The target, a manganese transport protein from Verrucomicrobiota, poses a problem of mixed chemistry. Its site combines a strand edge, offering backbone hydrogen bonds, with nonpolar helical surfaces and scattered basic side chains, all of which a 79-residue minibinder must accommodate at once. Every structure and change in binding described here is a computational prediction, not an observation.

Target sequence: MYQKILVALDASASDQELLPAITQLATLMQSQLLLVHVADGWAARNFDQLKLAESEEMKQDLNYLETTAASLRSTSGLTVNIRLVLGEPPDQLLKVAAEENIDLIALASHGHRLIGDIIHGSTIDAVRHKATVPLFVVPPKRTP

Starting binder: DEELIEKVKEEAEQIRKIFKLFYKQGLGVPMFFPVDGEYYVAGPVENEENEDEFILEVYHDHDDELDLVLEIEFDLNED

Computed backbone of the complex, before any changes:
Amino acid sequence: MYQKILVALDASASDQELLPAITQLATLMQSQLLLVHVADGWAARNFDQLKLAESEEMKQDLNYLETTAASLRSTSGLTVNIRLVLGEPPDQLLKVAAEENIDLIALASHGHRLIGDIIHGSTIDAVRHKATVPLFVVPPKRTP
Amino acid sequence: DEELIEKVKEEAEQIRKIFKLFYKQGLGVPMFFPVDGEYYVAGPVENEENEDEFILEVYHDHDDELDLVLEIEFDLNED
């Protein structure tokens, strides 16, 4: 069950909650991980004006993915691959999931803990209505 | 439909060890899953009457409303 998991990273604090949880799940299920970040497609639409800034941001995003993957491989022994894509997160996550034969998508809830609030998160709302695979959603930790 | 609910229960049973793993850590991680073109969400809750169990609540996600369709008790000490 769950041979290949897509992990949606957005280079924010929510990744810090998502990664430990998905690492435990993948260890339990003996899964491979595909770390995916969807970079904003706005720069592609305005290519002439922001080309240099976009290039540096994409390099930073790619470096984040590579560093994160190396850390996970070192600490967990899991097979971890990365993919950086441009565009709208829900569309690109679903596209990559189909292209890579993903059988689980892992997402953070971005500050929501209640299921009734989680379903209205912008990415989760869009993905769950079109997904053909399960979603694993990691809420923020409860503060003591 | 009884056939659909039985398939939903079977899916929830197959993923129970995931909920056990995170419930023992105090994490209520929801999972969403499709069954026959419908979408469901499962999440663990405390069994106030039996601390050796947790209850998995399963909701039908329909038109952005959550309708409880199943409650499944799981023993924390058994896989």

Initially, the binder's first strand pairs through P30 and F32 with the backbone of target V137 and L135, while its helix rests against target Q24, L25 and M29. Each trial modifies the incumbent, the best design so far. Residues belong to the binder unless assigned to the target.

## Trial 1: the pairing strand

The predicted effect of F32L/F33Y is a decrease in binding. L32 keeps the backbone bond to target L135 but loses target I118, while Y33 meets target P134 as phenylalanine does. Leucine may fill the nonpolar space less completely, although neither substitution is isolated.

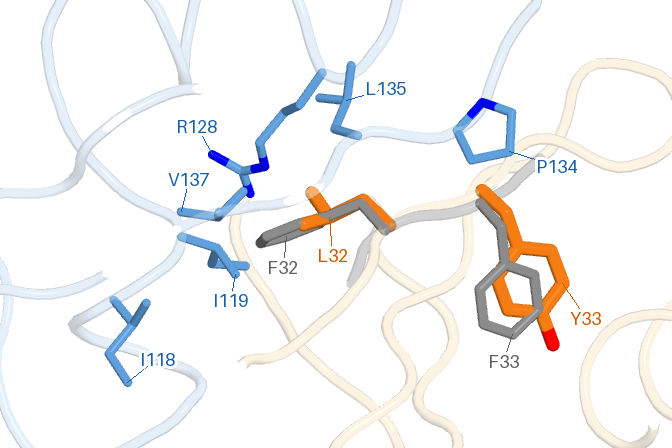
F32L/F33Y near target I118, P134 and L135, with old side chains gray, new ones orange and target residues blue. Throughout, dashed lines are the polar contacts of just the one model drawn; a bond that most other predictions lack is treated as absent in the text.

## Trial 2: helix and strand

Relative to the incumbent, K17M/F32D/P34L makes a far poorer predicted binder. No reliable pose emerges, so contacts cannot explain the result. A plausible cause is the cost of burying aspartate among target I119, L135 and V137.

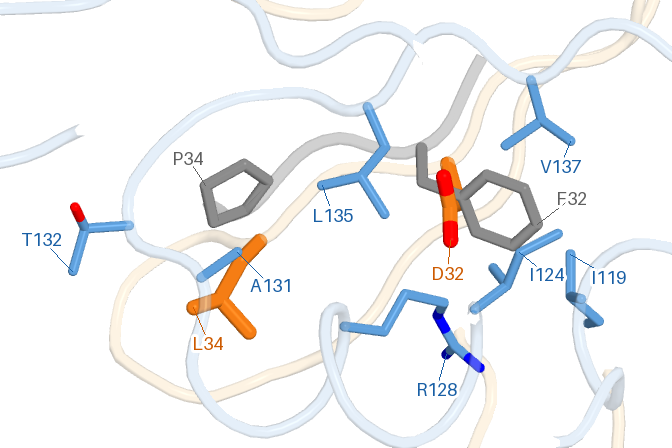
F32D/P34L with target I119, R128, L135 and V137.

## Trial 3: a loop and the fourth strand

With G28P/I72L introduced, predicted affinity rises, and this design becomes the incumbent. Where glycine only grazes target P139, proline rests against target R113 and may stiffen the loop leading into the pairing strand. Position 72 has no lasting target contact in either form, though an indirect contribution remains possible.

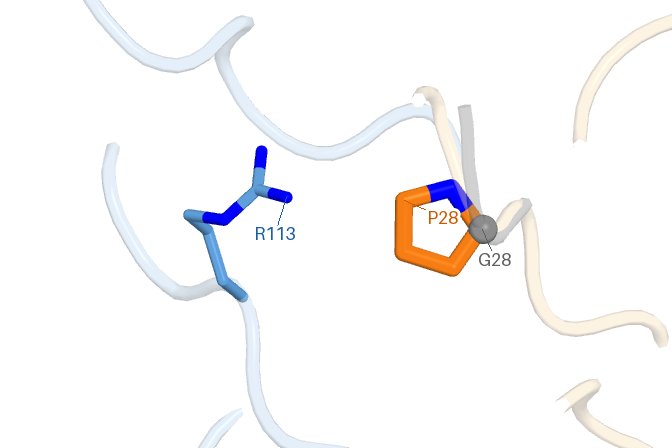
G28P beside target R113.

## Trial 4: helix and second strand

The computed change for K17R/A42L is a loss of binding. K17 lies against target L28 and M29, presumably through its methylene groups, whereas arginine makes no persistent contact. L42, like alanine, only brushes target I115, offering little compensation.

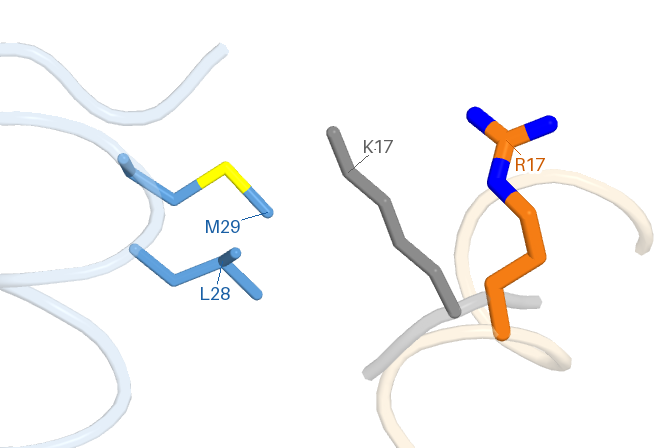
K17R with target L28 and M29.

## Trial 5: the helix

Against the incumbent, L21P/F22N yields a much weaker predicted binder. The ring of F22 covers target A21, Q24, L25 and F136; asparagine offers only a hydrogen bond to target Q24. Proline loses leucine's marginal contacts and probably also distorts the helix.

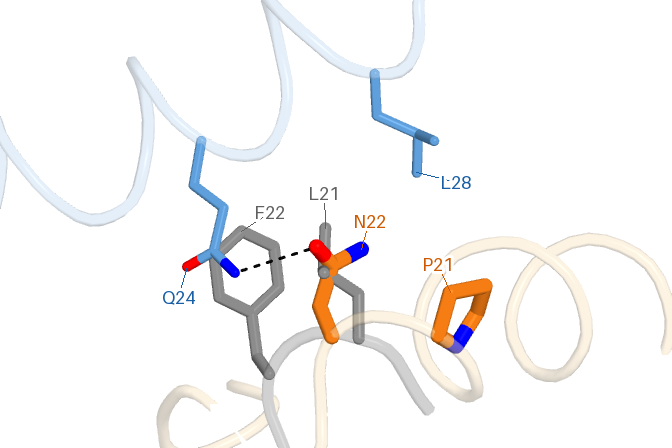
L21P/F22N near target Q24 and L28, with the old binder superposed on the new pose.

## Trial 6: three strands

With F32V/Y39L/D61Q in place, modelled affinity falls. V32 retains target L135 but no longer reaches target I119, R128 or V137. L39 gives up tyrosine's hydrogen bond to the backbone of target V133, and Q61 replaces a salt bridge to target R128 with a hydrogen bond. Any of these losses could contribute.

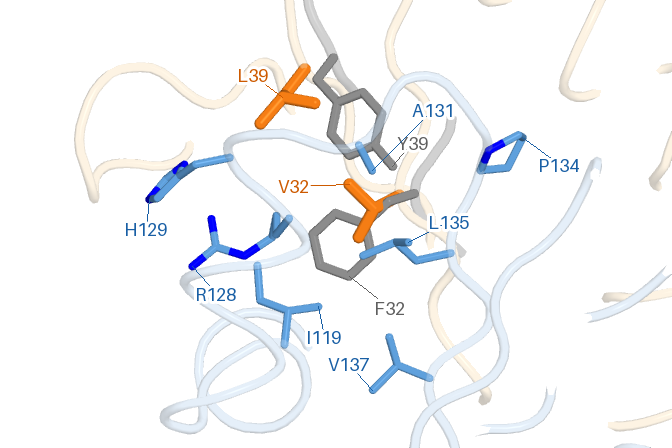
F32V/Y39L with target I119, R128, L135 and V137.

## Trial 7: first and fourth strands

The predicted effect of P30F/L66F is an increase in binding, and both substitutions are carried forward. F30 preserves the backbone bond to target V137 and contact with target I115 and I118, while adding target R113. F66 spans target I115 and I119, where leucine reaches only the latter. The two rings appear to cover this isoleucine patch more fully.

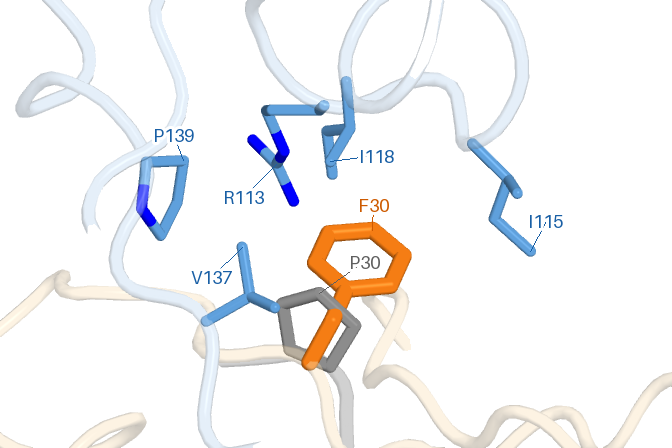
P30F with target R113, I115, I118 and V137.

## Trial 8: positions 32, 33 and 66

Compared with the incumbent, F32E/F33K/F66L gives a far poorer predicted binder. E32 keeps its backbone bond and contact with target R128 but loses packing against target I124, L135 and V137. K33 trades target P134 for a hydrogen bond to the backbone of target R128. Since L66 retains both isoleucine contacts, the charges on the pairing strand are the likelier cause.

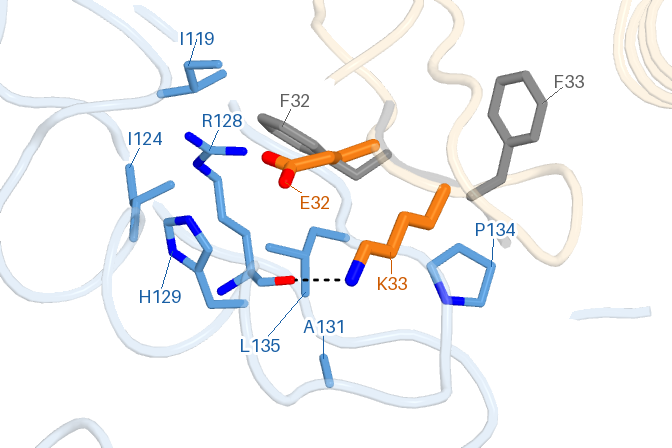
F32E/F33K with target I124, R128, P134 and L135.

## Trial 9: helix and fourth strand

With Q14L/F22W/F66K introduced, computed affinity drops sharply. L14 gains contact with target M1, and W22 still meets target A21 and F136, but I18 loses target M29 and F136, suggesting that the larger ring displaces the helix. K66 abandons target I119 and places a positive charge near target R128, where repulsion is expected.

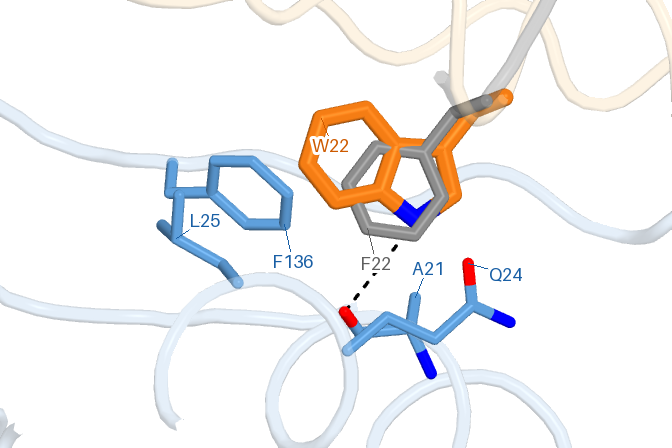
F22W with target A21, Q24, L25 and F136.

## Trial 10: positions 29, 30 and 41

The modelled change for V29F/F30I/V41S is a decrease in binding. F29 merely keeps valine's contact with target F136. I30 loses target R113 and I115, and S41 largely withdraws from target I115, so poorer coverage of that isoleucine may be responsible.

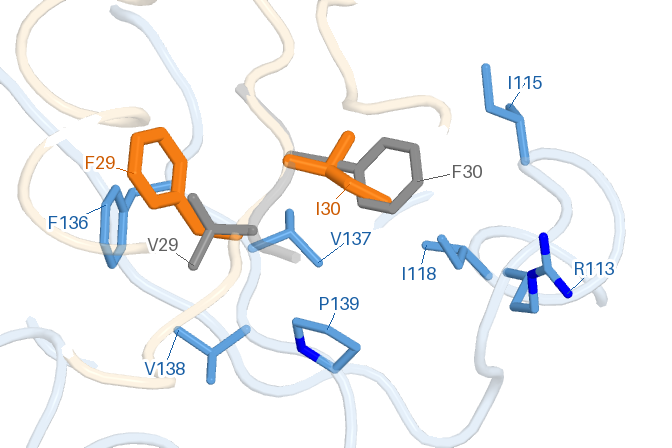
V29F/F30I with target R113, I115, I118 and F136.

## Trial 11: loop and pairing strand

Relative to the incumbent, V29E/F30M makes a much poorer predicted binder. M30 holds target I115 and I118 but not target R113. E29 leaves target F136 and only skims target V137 to P139, a nonpolar stretch that probably suits a carboxylate badly.

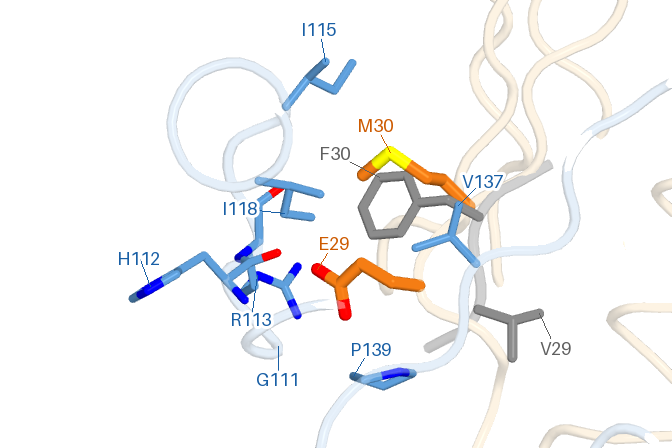
V29E/F30M with target R113, I115, I118 and V137.

## Trial 12: helix and loop

With I18W/P28V in place, predicted affinity declines. Tryptophan meets the same target residues as isoleucine, L25, M29 and F136, so its bulk brings no new partner. Valine loosens proline's contact, by now with target P139, and L27 loses target V138, consistent with a less well ordered loop.

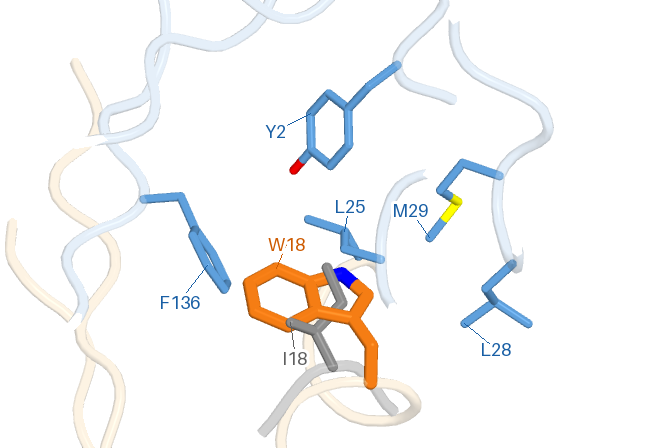
I18W with target L25, M29 and F136.

## Trial 13: the helical face

The computed effect of I18L/F22W is a large decrease in binding. L18 keeps target L25 but loses target M29 and F136, while W22 packs much as in trial 9 and hydrogen-bonds to target Q24. Both tryptophan designs lose these contacts at position 18, so leucine need not be the cause.

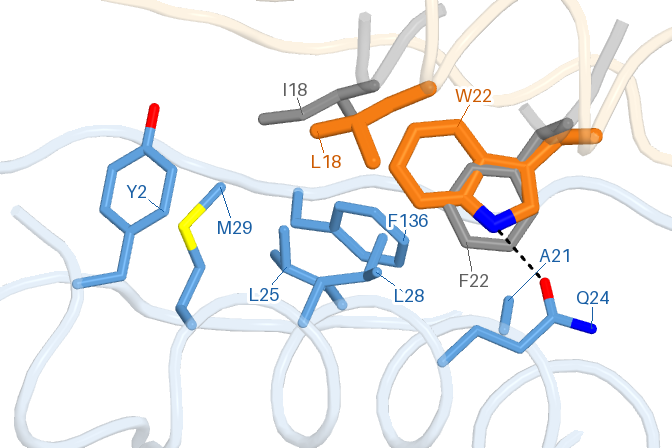
I18L/F22W with target Q24, L25, M29 and F136.

## Trial 14: the periphery

Against the incumbent, E11R/G43K/D63G makes a stronger predicted binder, and it becomes the new incumbent. Where glycine has no stable contact, K43 hydrogen-bonds to the backbone of target R113 and lies along target I115. R11 comes just within reach of target P134, and G63 preserves aspartate's backbone bond to target R128. Y39 meanwhile shifts its hydrogen bond from target V133 to H129. K43 offers the most direct explanation, though it is not tested alone.

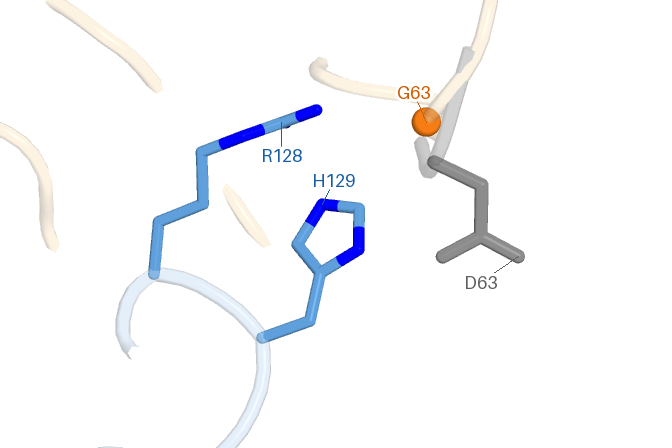
D63G with target R128 and H129.

## Trial 15: first and second strands

With M31L/Y39W introduced, modelled affinity holds about steady, and the incumbent stays. L31 keeps target F136 but loses target Y2. W39 exchanges tyrosine's bond to target H129 for packing along target A131 to P134. Gains and losses may cancel.

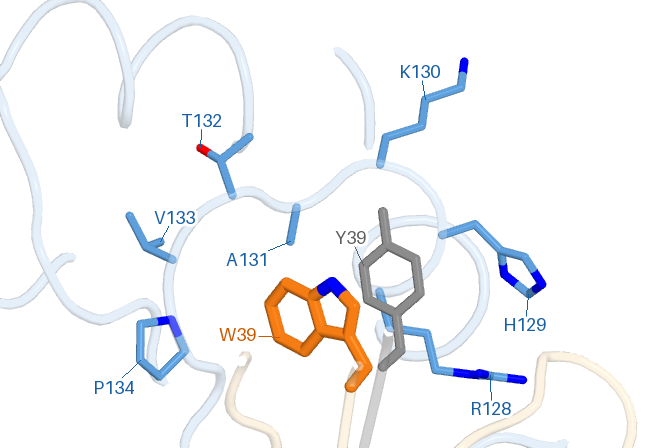
Y39W with target H129 and A131 to P134.

## Trial 16: first and third strands

The predicted change for F33H/Y59W is a decrease in binding. H33 retains target P134 and adds a hydrogen bond to target Y2, while W59 meets target I115 as tyrosine does. I18 loses target F136, but the contacts give no clear explanation.

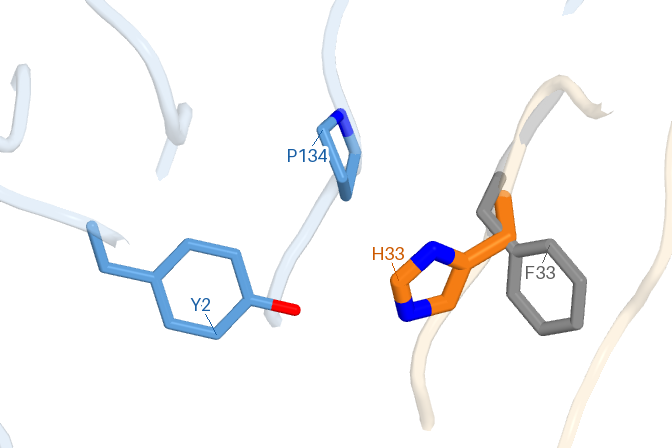
F33H with target Y2 and P134.

## Trial 17: loop and second strand

Relative to the incumbent, V29I/Y39L makes a roughly equivalent predicted binder and is not retained. I29 adds target V138 to valine's contact with target F136. L39 loses the hydrogen bond but packs against target R128 and H129, again suggesting a tolerant position.

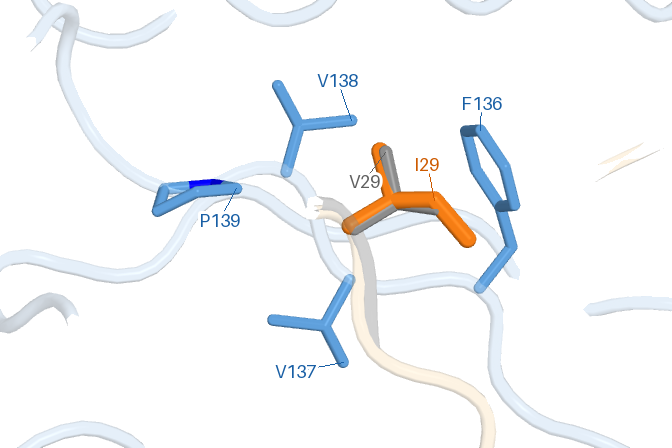
V29I with target F136 and V138.

## What the target asks of a binder

The best design, from trial 14, carries E11R/G28P/P30F/G43K/D63G/I72L/L66F and is predicted to bind far better than the starting sequence.

Final binder: DEELIEKVKERAEQIRKIFKLFYKQGLPVFMFFPVDGEYYVAKPVENEENEDEFILEVYHDHGDEFDLVLELEFDLNED

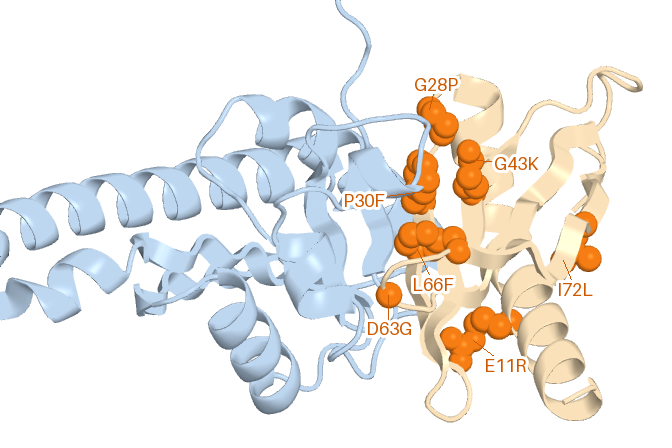
The final complex, with the target pale blue, the binder pale orange and side chains that differ from the start as orange spheres.

The predictions favor a strand paired with target L135 and V137, with phenylalanines at 30 and 32, joined by F66, covering target I115, I118 and I119. On the helix, they favor I18 and F22 against target L25 and F136. The connecting loop does best with proline at 28 and valine or isoleucine at 29, and F33 sits against target P134. Polar groups suit the margins, where K43 reaches the backbone of target R113 and D61 pairs with target R128, while position 39 appears to accept several bulky side chains.

Because substitutions come in groups, these preferences remain inferences. They argue against charge at 29, 32 or 66, smaller side chains at 32, asparagine or tryptophan at 22, and proline within the helix.